# Designing an antibody Fv against a bacterial DUF2442 domain-containing protein

Target, the DUF2442 domain-containing protein: MFYKIKNVNLLSEYNLLIEFQNNVKKIYDVKPLIEKYSSFKDLINIKGLFKQVKIDKGGYGISWNDNIDLSCNTLWNEGRLI

Starting Fv (heavy chain H: and light chain L:, each numbered sequentially): VH: QVQLVQSGAEVKKPGASVKVSCKAFGYTFTSYFMHWVRQAPGQGLEWVGWIIITVGYTNYAQKFQGRVTMTRDTSISTAYMELSRLRSDDTAVYYCARGLPGGSGMFSPGYWGQGTMVTVSS VL: DIQMTQSPSSVSASVGDRVTIACRASQSVGNELNWYQQRPGKAPQLLIYAATNLQSGVPSRFSGSGSGTDFTLTINSLQPEDFATYYCQQSYYYLTTFGGGTKLEIK

Backbone model:
Amino acid sequence: MFYKIKNVNLLSEYNLLIEFQNNVKKIYDVKPLIEKYSSFKDLINIKGLFKQVKIDKGGYGISWNDNIDLSCNTLWNEGRLI
Amino acid sequence: QVQLVQSGAEVKKPGASVKVSCKAFGYTFTSYFMHWVRQAPGQGLEWVGWIIITVGYTNYAQKFQGRVTMTRDTSISTAYMELSRLRSDDTAVYYCARGLPGGSGMFSPGYWGQGTMVTVSS
Amino acid sequence: DIQMTQSPSSVSASVGDRVTIACRASQSVGNELNWYQQRPGKAPQLLIYAATNLQSGVPSRFSGSGSGTDFTLTINSLQPEDFATYYCQQSYYYLTTFGGGTKLEIK
């Protein structure tokens, strides 16, 4: 698979800029997940947590903590090409 | 309140370059796209491109590819557009505009600067 | 690129009239279509986003409709301040584009 994650950056209103190892860039909106899933609500409710996003070892996903993560497949398939 | 203040009018000769600035107030500068849009006298709006402020990534309309460069200086909350190899049909008002927040909003110019007239004449 | 075609290019109308302005995209843009108002000598202002949503402060006499390729801006009970040029703009593709504009003039 050619969509391991190279970079993640924050944009407004819980959006992420994702750059993949193949240099494709996508924007991912986390707000729908925050509204739908209680674990994701912590991204709003815990001050500073959203900013703590990190790329998982090997580039297969991103995580905010042990309970909140997104796979590279989700980011690739649901992210918006730019 | 969101405010974008642009640099003053410019008069240039064909073949020169122009660099327009856009200073941002009232929001987190790094969290948004900045669009540039131009309008020739008596004509419609023409999208020039955008820059993602936090990382400096740009996309330009094909017409401007190779002649336009968009940059920013986050220490002074200012975006720039430079257009090179000017010709008379580049005479226009150049606007900066902050993108809307959120997914579909990023590609939408939302809040506009006052415009900068650039006149290219011999 | 996605080409945006507006019609008519101009329209004359009287205060109190209902006016409609059309915008057609060369391919589907879903609901990701915006409308802008530009008064003479002024910067454009966002009027409607995502086809149907009024920007804050926009009077309810403005409405947007459509999806896919065909979109309409409607102004009910035209007011003197509504005489301006209107642009559609697609925000579906990252290389965004504007329509050619529709000038609304007083009859």
């Amino acid at each position: 698979m050619f969509y391991k994650i190279k970079n993640v950056n924050l944009l407004s209103e819980y959006n992420l800029l994702i750059e993949f190892q193949n240099n494709v860039k996508k924007i991912y909106d986390v707000k729908p997940l925050i509204e739908k899933y209680s674990s994701f609500k912590d991204l709003i409710n815990i001050k500073g947590l959203f900013k703590q996003v990190k790329i998982d070892k090997g580039g297969y996903g991103i995580s905010w903590n042990d309970n909140i993560d997104l796979s590279c497949n989700t980011l690739w398939n649901e992210g918006r090409l730019i | 309140q969101v405010q974008l203040v642009q640099s003053g009018a410019e008069v240039k000769k064909p073949g020169a370059s122009v660099k327009v600035s856009c200073k941002a107030f009232g929001y987190t500068f790094t969290s948004y796209f900045m669009h540039w849009v131009r309008q020739a006298p008596g004509q419609g709006l023409e999208w020039v491109g955008w820059i993602i402020i936090t990382v400096g990534y740009t996309n330009y309309a094909q017409k401007f590819q190779g002649r336009v460069t968009m940059t920013r200086d986050t220490s002074i909350s200012t975006a720039y557009m430079e257009l090179s190899r000017l010709r008379s049909d580049d005479t226009a008002v150049y606007y900066c505009a902050r993108g809307l927040p959120g997914g579909s909003g990023m590609f939408s110019p939302g809040y506009w600067g006052q415009g900068t007239m650039v006149t290219v004449s011999s | 690129d996605i080409q945006m075609t507006q019609s008519p290019s101009s329209v004359s109308a009287s205060v109190g009239d209902r006016v409609t302005i059309a915008c057609r995209a060369s391919q589907s843009v879903g609901n990701e279509l915006n409308w802008y108002q530009q008064r003479p000598g002024k910067a454009p202002q966002l009027l409607i986003y995502a086809a149907t949503n009024l920007q804050s402060g926009v009077p309810s006499r403005f409405s947007g409709s459509g999806s896919g390729t065909d979109f309409t801006l409607t102004i009910n009970s035209l007011q003197p301040e509504d005489f301006a040029t209107y642009y559609c703009q697609q925000s579906y593709y990252y290389l965004t584009t504007f329509g050619g504009g529709t000038k609304l003039e007083i009859k």

All structures and binding outcomes here are predictions from a modeled interface, not measurements.

## Candidate 1

The edits are H:glycine 103 to valine and H:phenylalanine 107 to aspartate, both in CDR-H3. In the starting template, the glycine grazes target Asn15, Asp29 and Arg80, while the phenylalanine rests against Arg80 and Ile82. Where these edits are made, predicted affinity falls sharply, and the template stands.

No reliable bound structure emerges. Putting a charge in place of a packing ring may be costly, but the valine could also be responsible.

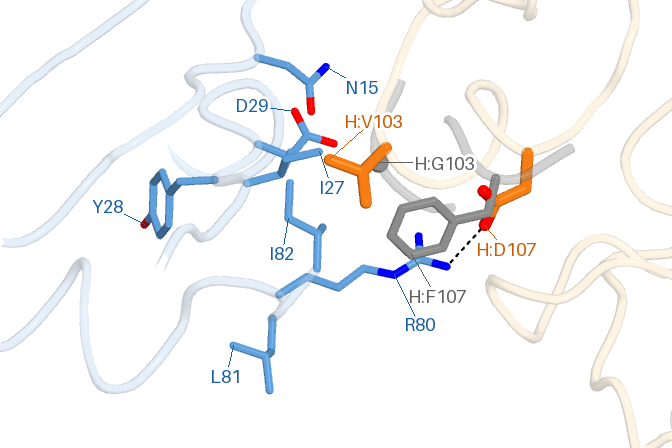
H:glycine 103 to valine and H:phenylalanine 107 to aspartate, with old side chains gray, new ones orange, and target residues, including Asn15, Arg80 and Ile82, blue. The close-ups each come from a single predicted structure, whose polar contacts are dashed; only those that persist from model to model count as bonds in the text.

## Candidate 2

This candidate changes H:isoleucine 52 to leucine in CDR-H2 and H:serine 104 to tyrosine in CDR-H3. The isoleucine touches target Leu17, and the serine brushes Arg80. The pair seems binding-neutral in the model and is not kept.

H:Leu52 reaches target Leu11 as well as Leu17, while H:Tyr104 finds no lasting partner. H:Thr54 gains packing against Leu11 and H:Val55 loses Asn9, so gains and losses may cancel.

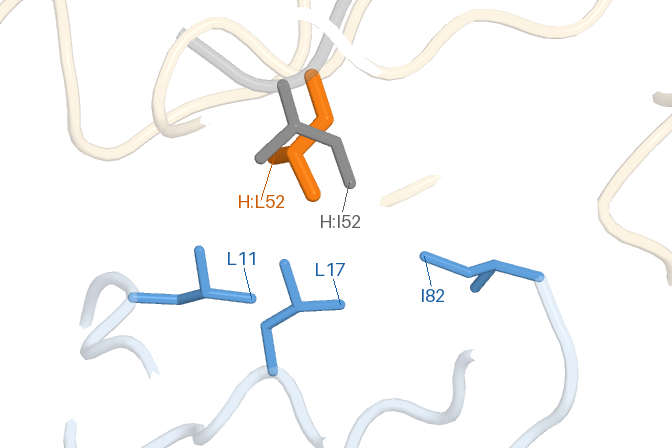
H:isoleucine 52 to leucine, with target Leu11, Leu17 and Ile82.

## Candidate 3

The edit is H:methionine 106 to leucine, at a CDR-H3 position lying against target Leu11 and Asn15. This variant is predicted to bind better and becomes the template.

H:Leu106 contacts target Ile27 instead. Its branched, less flexible side chain may fit that hydrophobic surface more snugly.

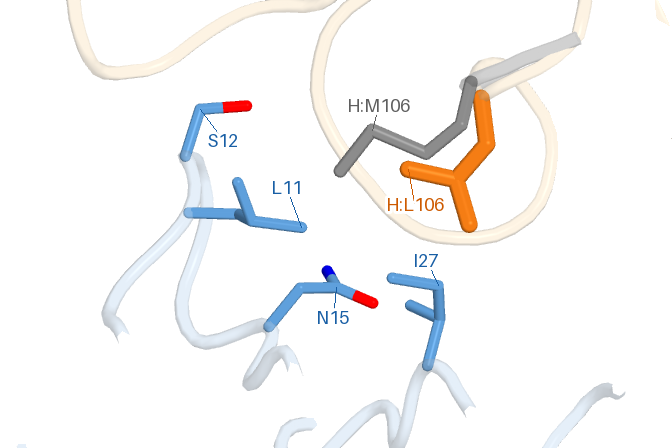
H:methionine 106 to leucine, with target Leu11, Asn15 and Ile27.

## Candidate 4

Changing L:glycine 30 to serine alters a CDR-L1 residue with no persistent target contact. With this edit, predicted affinity is preserved, and the template stays.

The serine does not engage the target either, which probably explains the tolerance.

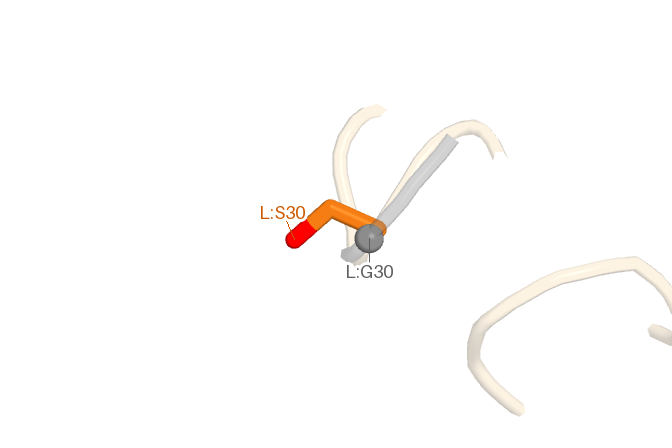
L:glycine 30 to serine, with no target residue near enough to draw.

## Candidate 5

In CDR-H2, H:valine 55 to methionine replaces a residue nestled against target Asn9 and Leu17. The edit seems to hurt modeled binding badly and is dropped.

H:Met55 keeps Leu17 but trades Asn9 for Lys25. These target strands may prefer a compact side chain to a long, flexible one.

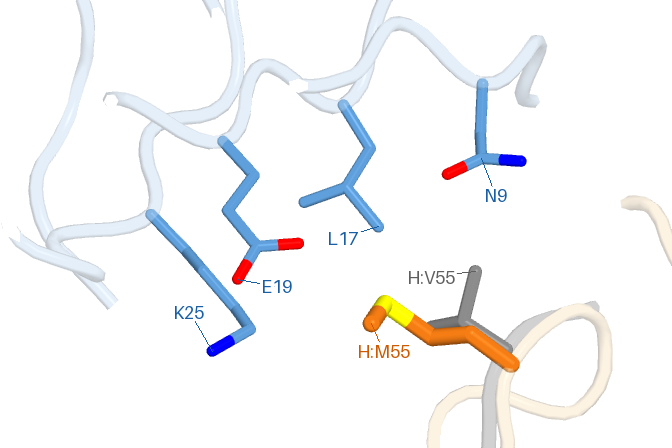
H:valine 55 to methionine, with target Asn9, Leu17 and Lys25.

## Candidate 6

The edit is L:glutamate 32 to tyrosine in CDR-L1, where the glutamate forms a salt bridge with target Arg80. The variant is expected to bind worse and is set aside.

The tyrosine lies against Arg80, but its neutral ring apparently cannot make up for the charge pairing.

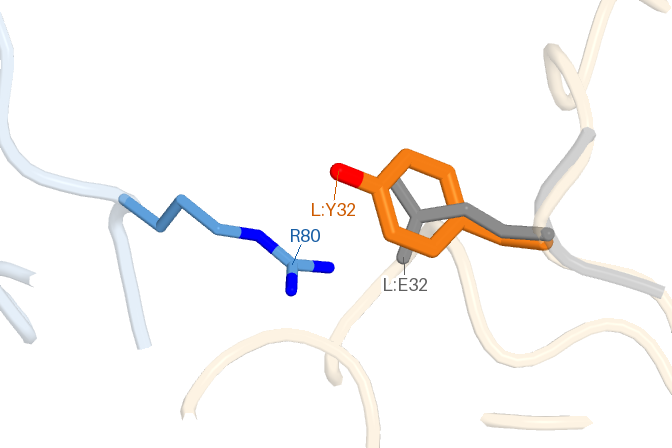
L:glutamate 32 to tyrosine, with target Arg80.

## Candidate 7

This candidate changes H:tyrosine 57 to isoleucine in CDR-H2, where the ring touches target Lys25 and Ile82. Where this edit is made, computed affinity drops, so the tyrosine stays.

H:Ile57 retains Lys25 but loses Ile82, suggesting that the ring's reach and breadth matter.

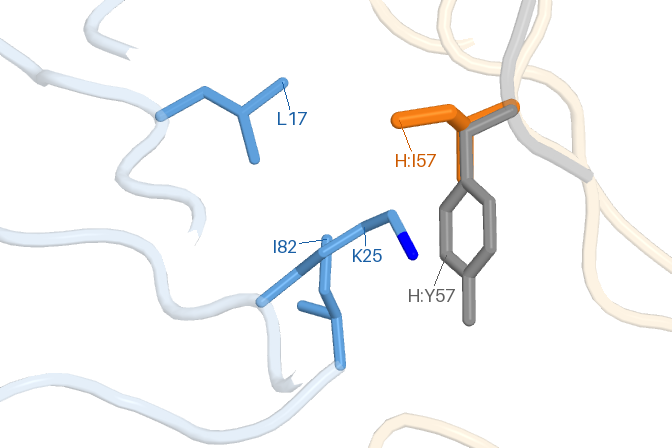
H:tyrosine 57 to isoleucine, with target Leu17, Lys25 and Ile82.

## Candidate 8

The edits are H:threonine 54 to valine in CDR-H2 and L:serine 91 to glutamine in CDR-L3. The threonine skims target Asn9, Leu10 and Leu11, and the serine makes a backbone hydrogen bond to Arg80. The pair seems to help predicted binding, and both edits enter the template.

H:Val54 settles against Asn9, while L:Gln91 loses the hydrogen bond and only grazes Arg80. Swapping threonine's hydroxyl for a methyl may improve packing, but neither edit is tested alone.

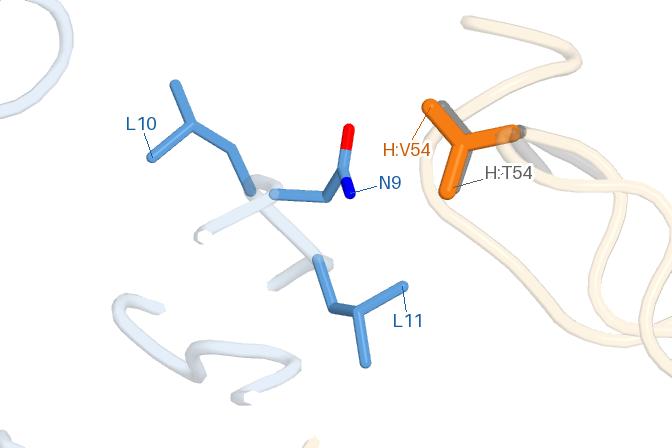
H:threonine 54 to valine, with target Asn9, Leu10 and Leu11.

## Candidate 9

In CDR-H3, H:glycine 99 to serine changes a residue without a stable target partner. The variant is predicted to bind better and becomes the template.

The serine also lacks a partner, so contacts do not explain the gain. It might restrict the loop's flexibility.

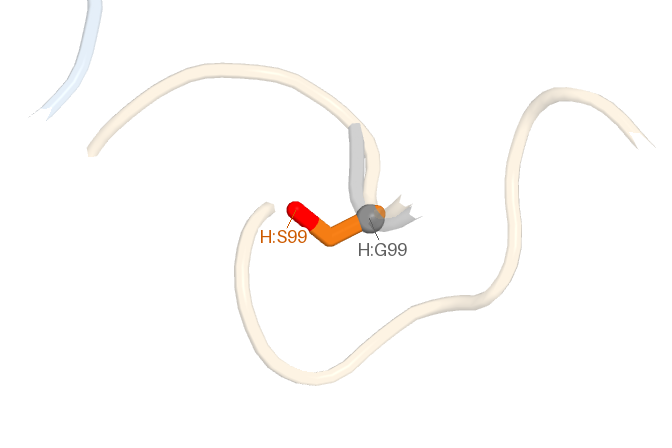
H:glycine 99 to serine, with no target residue near enough to draw.

## Candidate 10

The edit L:glutamate 32 to tryptophan replaces the salt-bridge partner of target Arg80. With this edit, modeled affinity declines, and the template is unchanged.

L:Trp32 holds no lasting contact, while H:Ser104 switches from packing against Arg80 to hydrogen bonding with it. As with tyrosine, losing the negative charge is the likely cost.

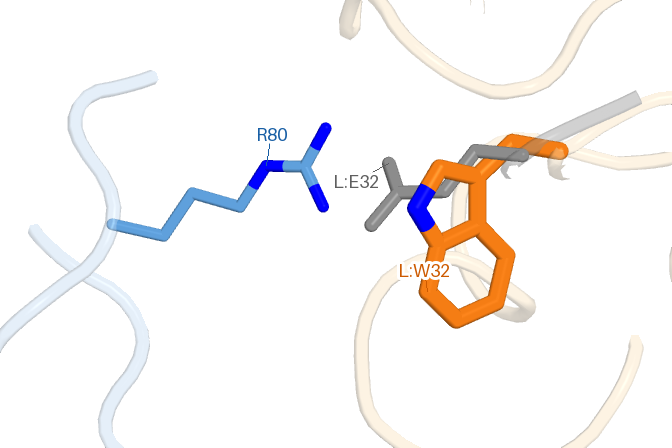
L:glutamate 32 to tryptophan, with target Arg80.

## Candidate 11

In CDR-L3, L:tyrosine 92 to glutamine alters a residue with a backbone hydrogen bond to target Arg80. The edit seems to hurt predicted binding and is not kept.

That bond survives and L:Gln91 gains a similar one, but H:Ser104 no longer packs against Arg80. The tyrosine ring may help organize the surrounding loops.

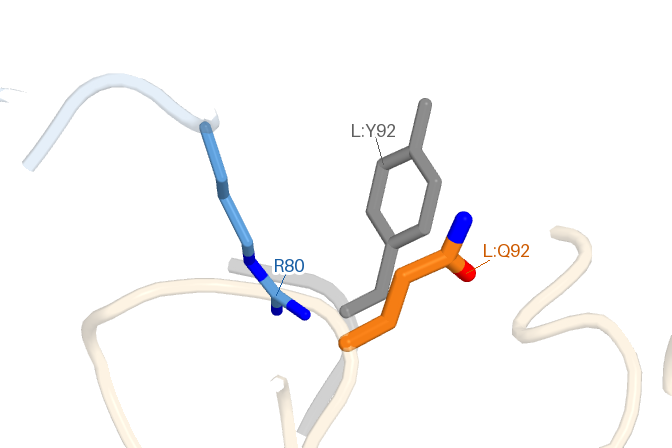
L:tyrosine 92 to glutamine, with target Arg80.

## Candidate 12

The edit is H:tyrosine 57 to arginine. In the current template, the tyrosine hydrogen bonds to target Glu19 and leans on Glu19 and Lys25. The variant is expected to bind worse and is dropped.

H:Arg57 loses Glu19 and lies against Lys25, bringing positive charges together. Repulsion probably adds to the cost of removing the ring.

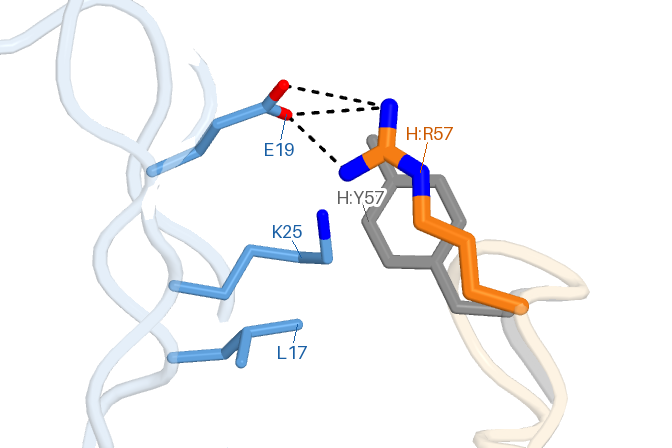
H:tyrosine 57 to arginine, with target Leu17, Glu19 and Lys25.

## Candidate 13

In CDR-H1, H:tyrosine 32 to phenylalanine removes the hydroxyl from a ring resting on target Ser12. Where this edit is made, predicted affinity holds roughly level, and the template stays.

H:Phe32 keeps the contact, and H:Trp50 picks up target Ile82. The hydroxyl appears dispensable.

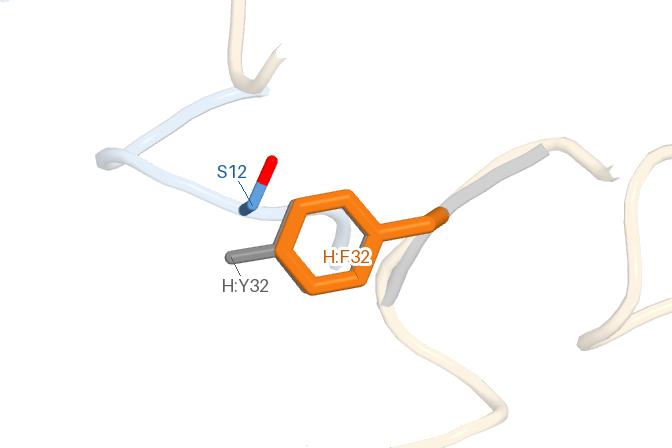
H:tyrosine 32 to phenylalanine, with target Ser12.

## Candidate 14

The edits are H:glycine 103 to serine and L:tyrosine 92 to arginine. The old residues make backbone hydrogen bonds to target Asn15 and Arg80, respectively. The pair seems to hurt computed binding and is set aside.

H:Ser103 exchanges the Asn15 bond for packing and a hydrogen bond with target Asp29. L:Arg92 keeps its backbone bond, L:Gln91 gains one to Arg80, and H:Ser104 loses its packing there. The resemblance to candidate 11 suggests a cost from losing the tyrosine, though either edit could contribute.

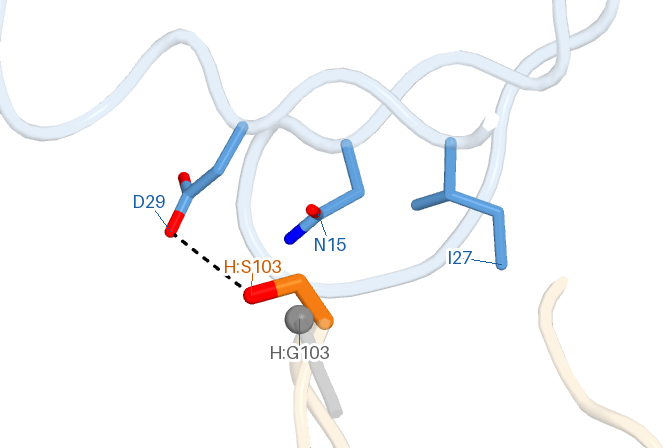
H:glycine 103 to serine, with target Asn15, Ile27 and Asp29.

## Candidate 15

This candidate changes H:glycine 102 to glutamine in CDR-H3 and L:tyrosine 94 to leucine in CDR-L3. The glycine's backbone hydrogen bonds to target Ser12, and the tyrosine touches Ile82. The variant is predicted to bind worse and is not kept.

H:Gln102 meets target Glu13, and L:Leu94 retains Ile82. H:Pro101 takes over the Ser12 bond, H:Gly103 loses its Asn15 bond, and H:Leu106 moves from Ile27 to Asn15. At Arg80, L:Gln91 gains a backbone bond while H:Ser104 loses its packing. A rearranged CDR-H3 may explain the decline, but the edits' effects cannot be separated.

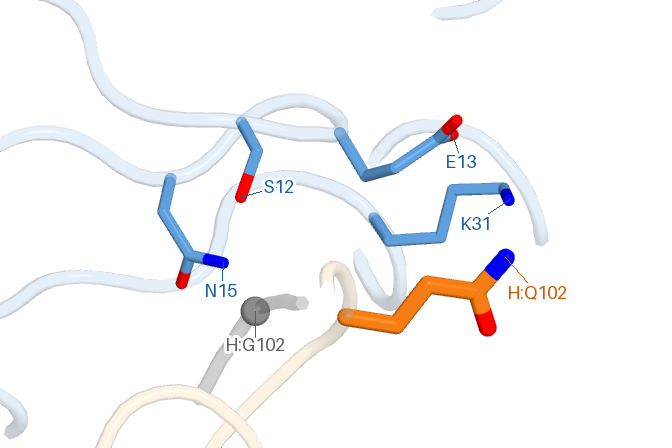
H:glycine 102 to glutamine, with target Ser12, Glu13 and Asn15.

## What the predictions favor

The best design is candidate 9, predicted to bind far better than the start. It carries H:threonine 54 to valine, H:glycine 99 to serine, H:methionine 106 to leucine and L:serine 91 to glutamine.

Final Fv: VH: QVQLVQSGAEVKKPGASVKVSCKAFGYTFTSYFMHWVRQAPGQGLEWVGWIIIVVGYTNYAQKFQGRVTMTRDTSISTAYMELSRLRSDDTAVYYCARSLPGGSGLFSPGYWGQGTMVTVSS VL: DIQMTQSPSSVSASVGDRVTIACRASQSVGNELNWYQQRPGKAPQLLIYAATNLQSGVPSRFSGSGSGTDFTLTINSLQPEDFATYYCQQQYYYLTTFGGGTKLEIK

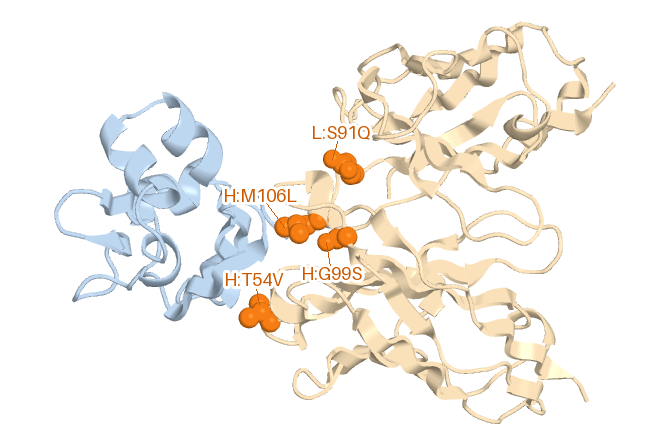
The final complex, with the target pale blue, the binder pale orange and the changed side chains as orange spheres.

Along the target's strands, the predictions favor compact hydrophobic side chains: H:Ile52, H:Val54 and H:Val55 across Asn9 and Leu17, and H:Leu106 on Ile27. Aromatic rings extend this surface, with H:Phe33 on Ile27, H:Phe107 across Ile27, Arg80 and Ile82, L:Tyr94 on Ile82, and H:Tyr57 against Glu19 and Lys25.

Target Arg80 is best served by the negative charge of L:Glu32, alongside H:Ser104 and the backbone of L:Tyr92. The small residues H:Ser31, H:Gly102 and H:Gly103 supply backbone hydrogen bonds to Ser12 or Asn15, and H:Ser99 is favored without steady contact. Either tyrosine or phenylalanine suits H:32.

The predictions disfavor methionine at H:55, aromatics at L:32, isoleucine or arginine at H:57, and glutamine at L:92. Enlarging H:Gly102 or H:Gly103, or placing a charge at H:107 or L:92, also looks risky, though that evidence comes only from paired edits.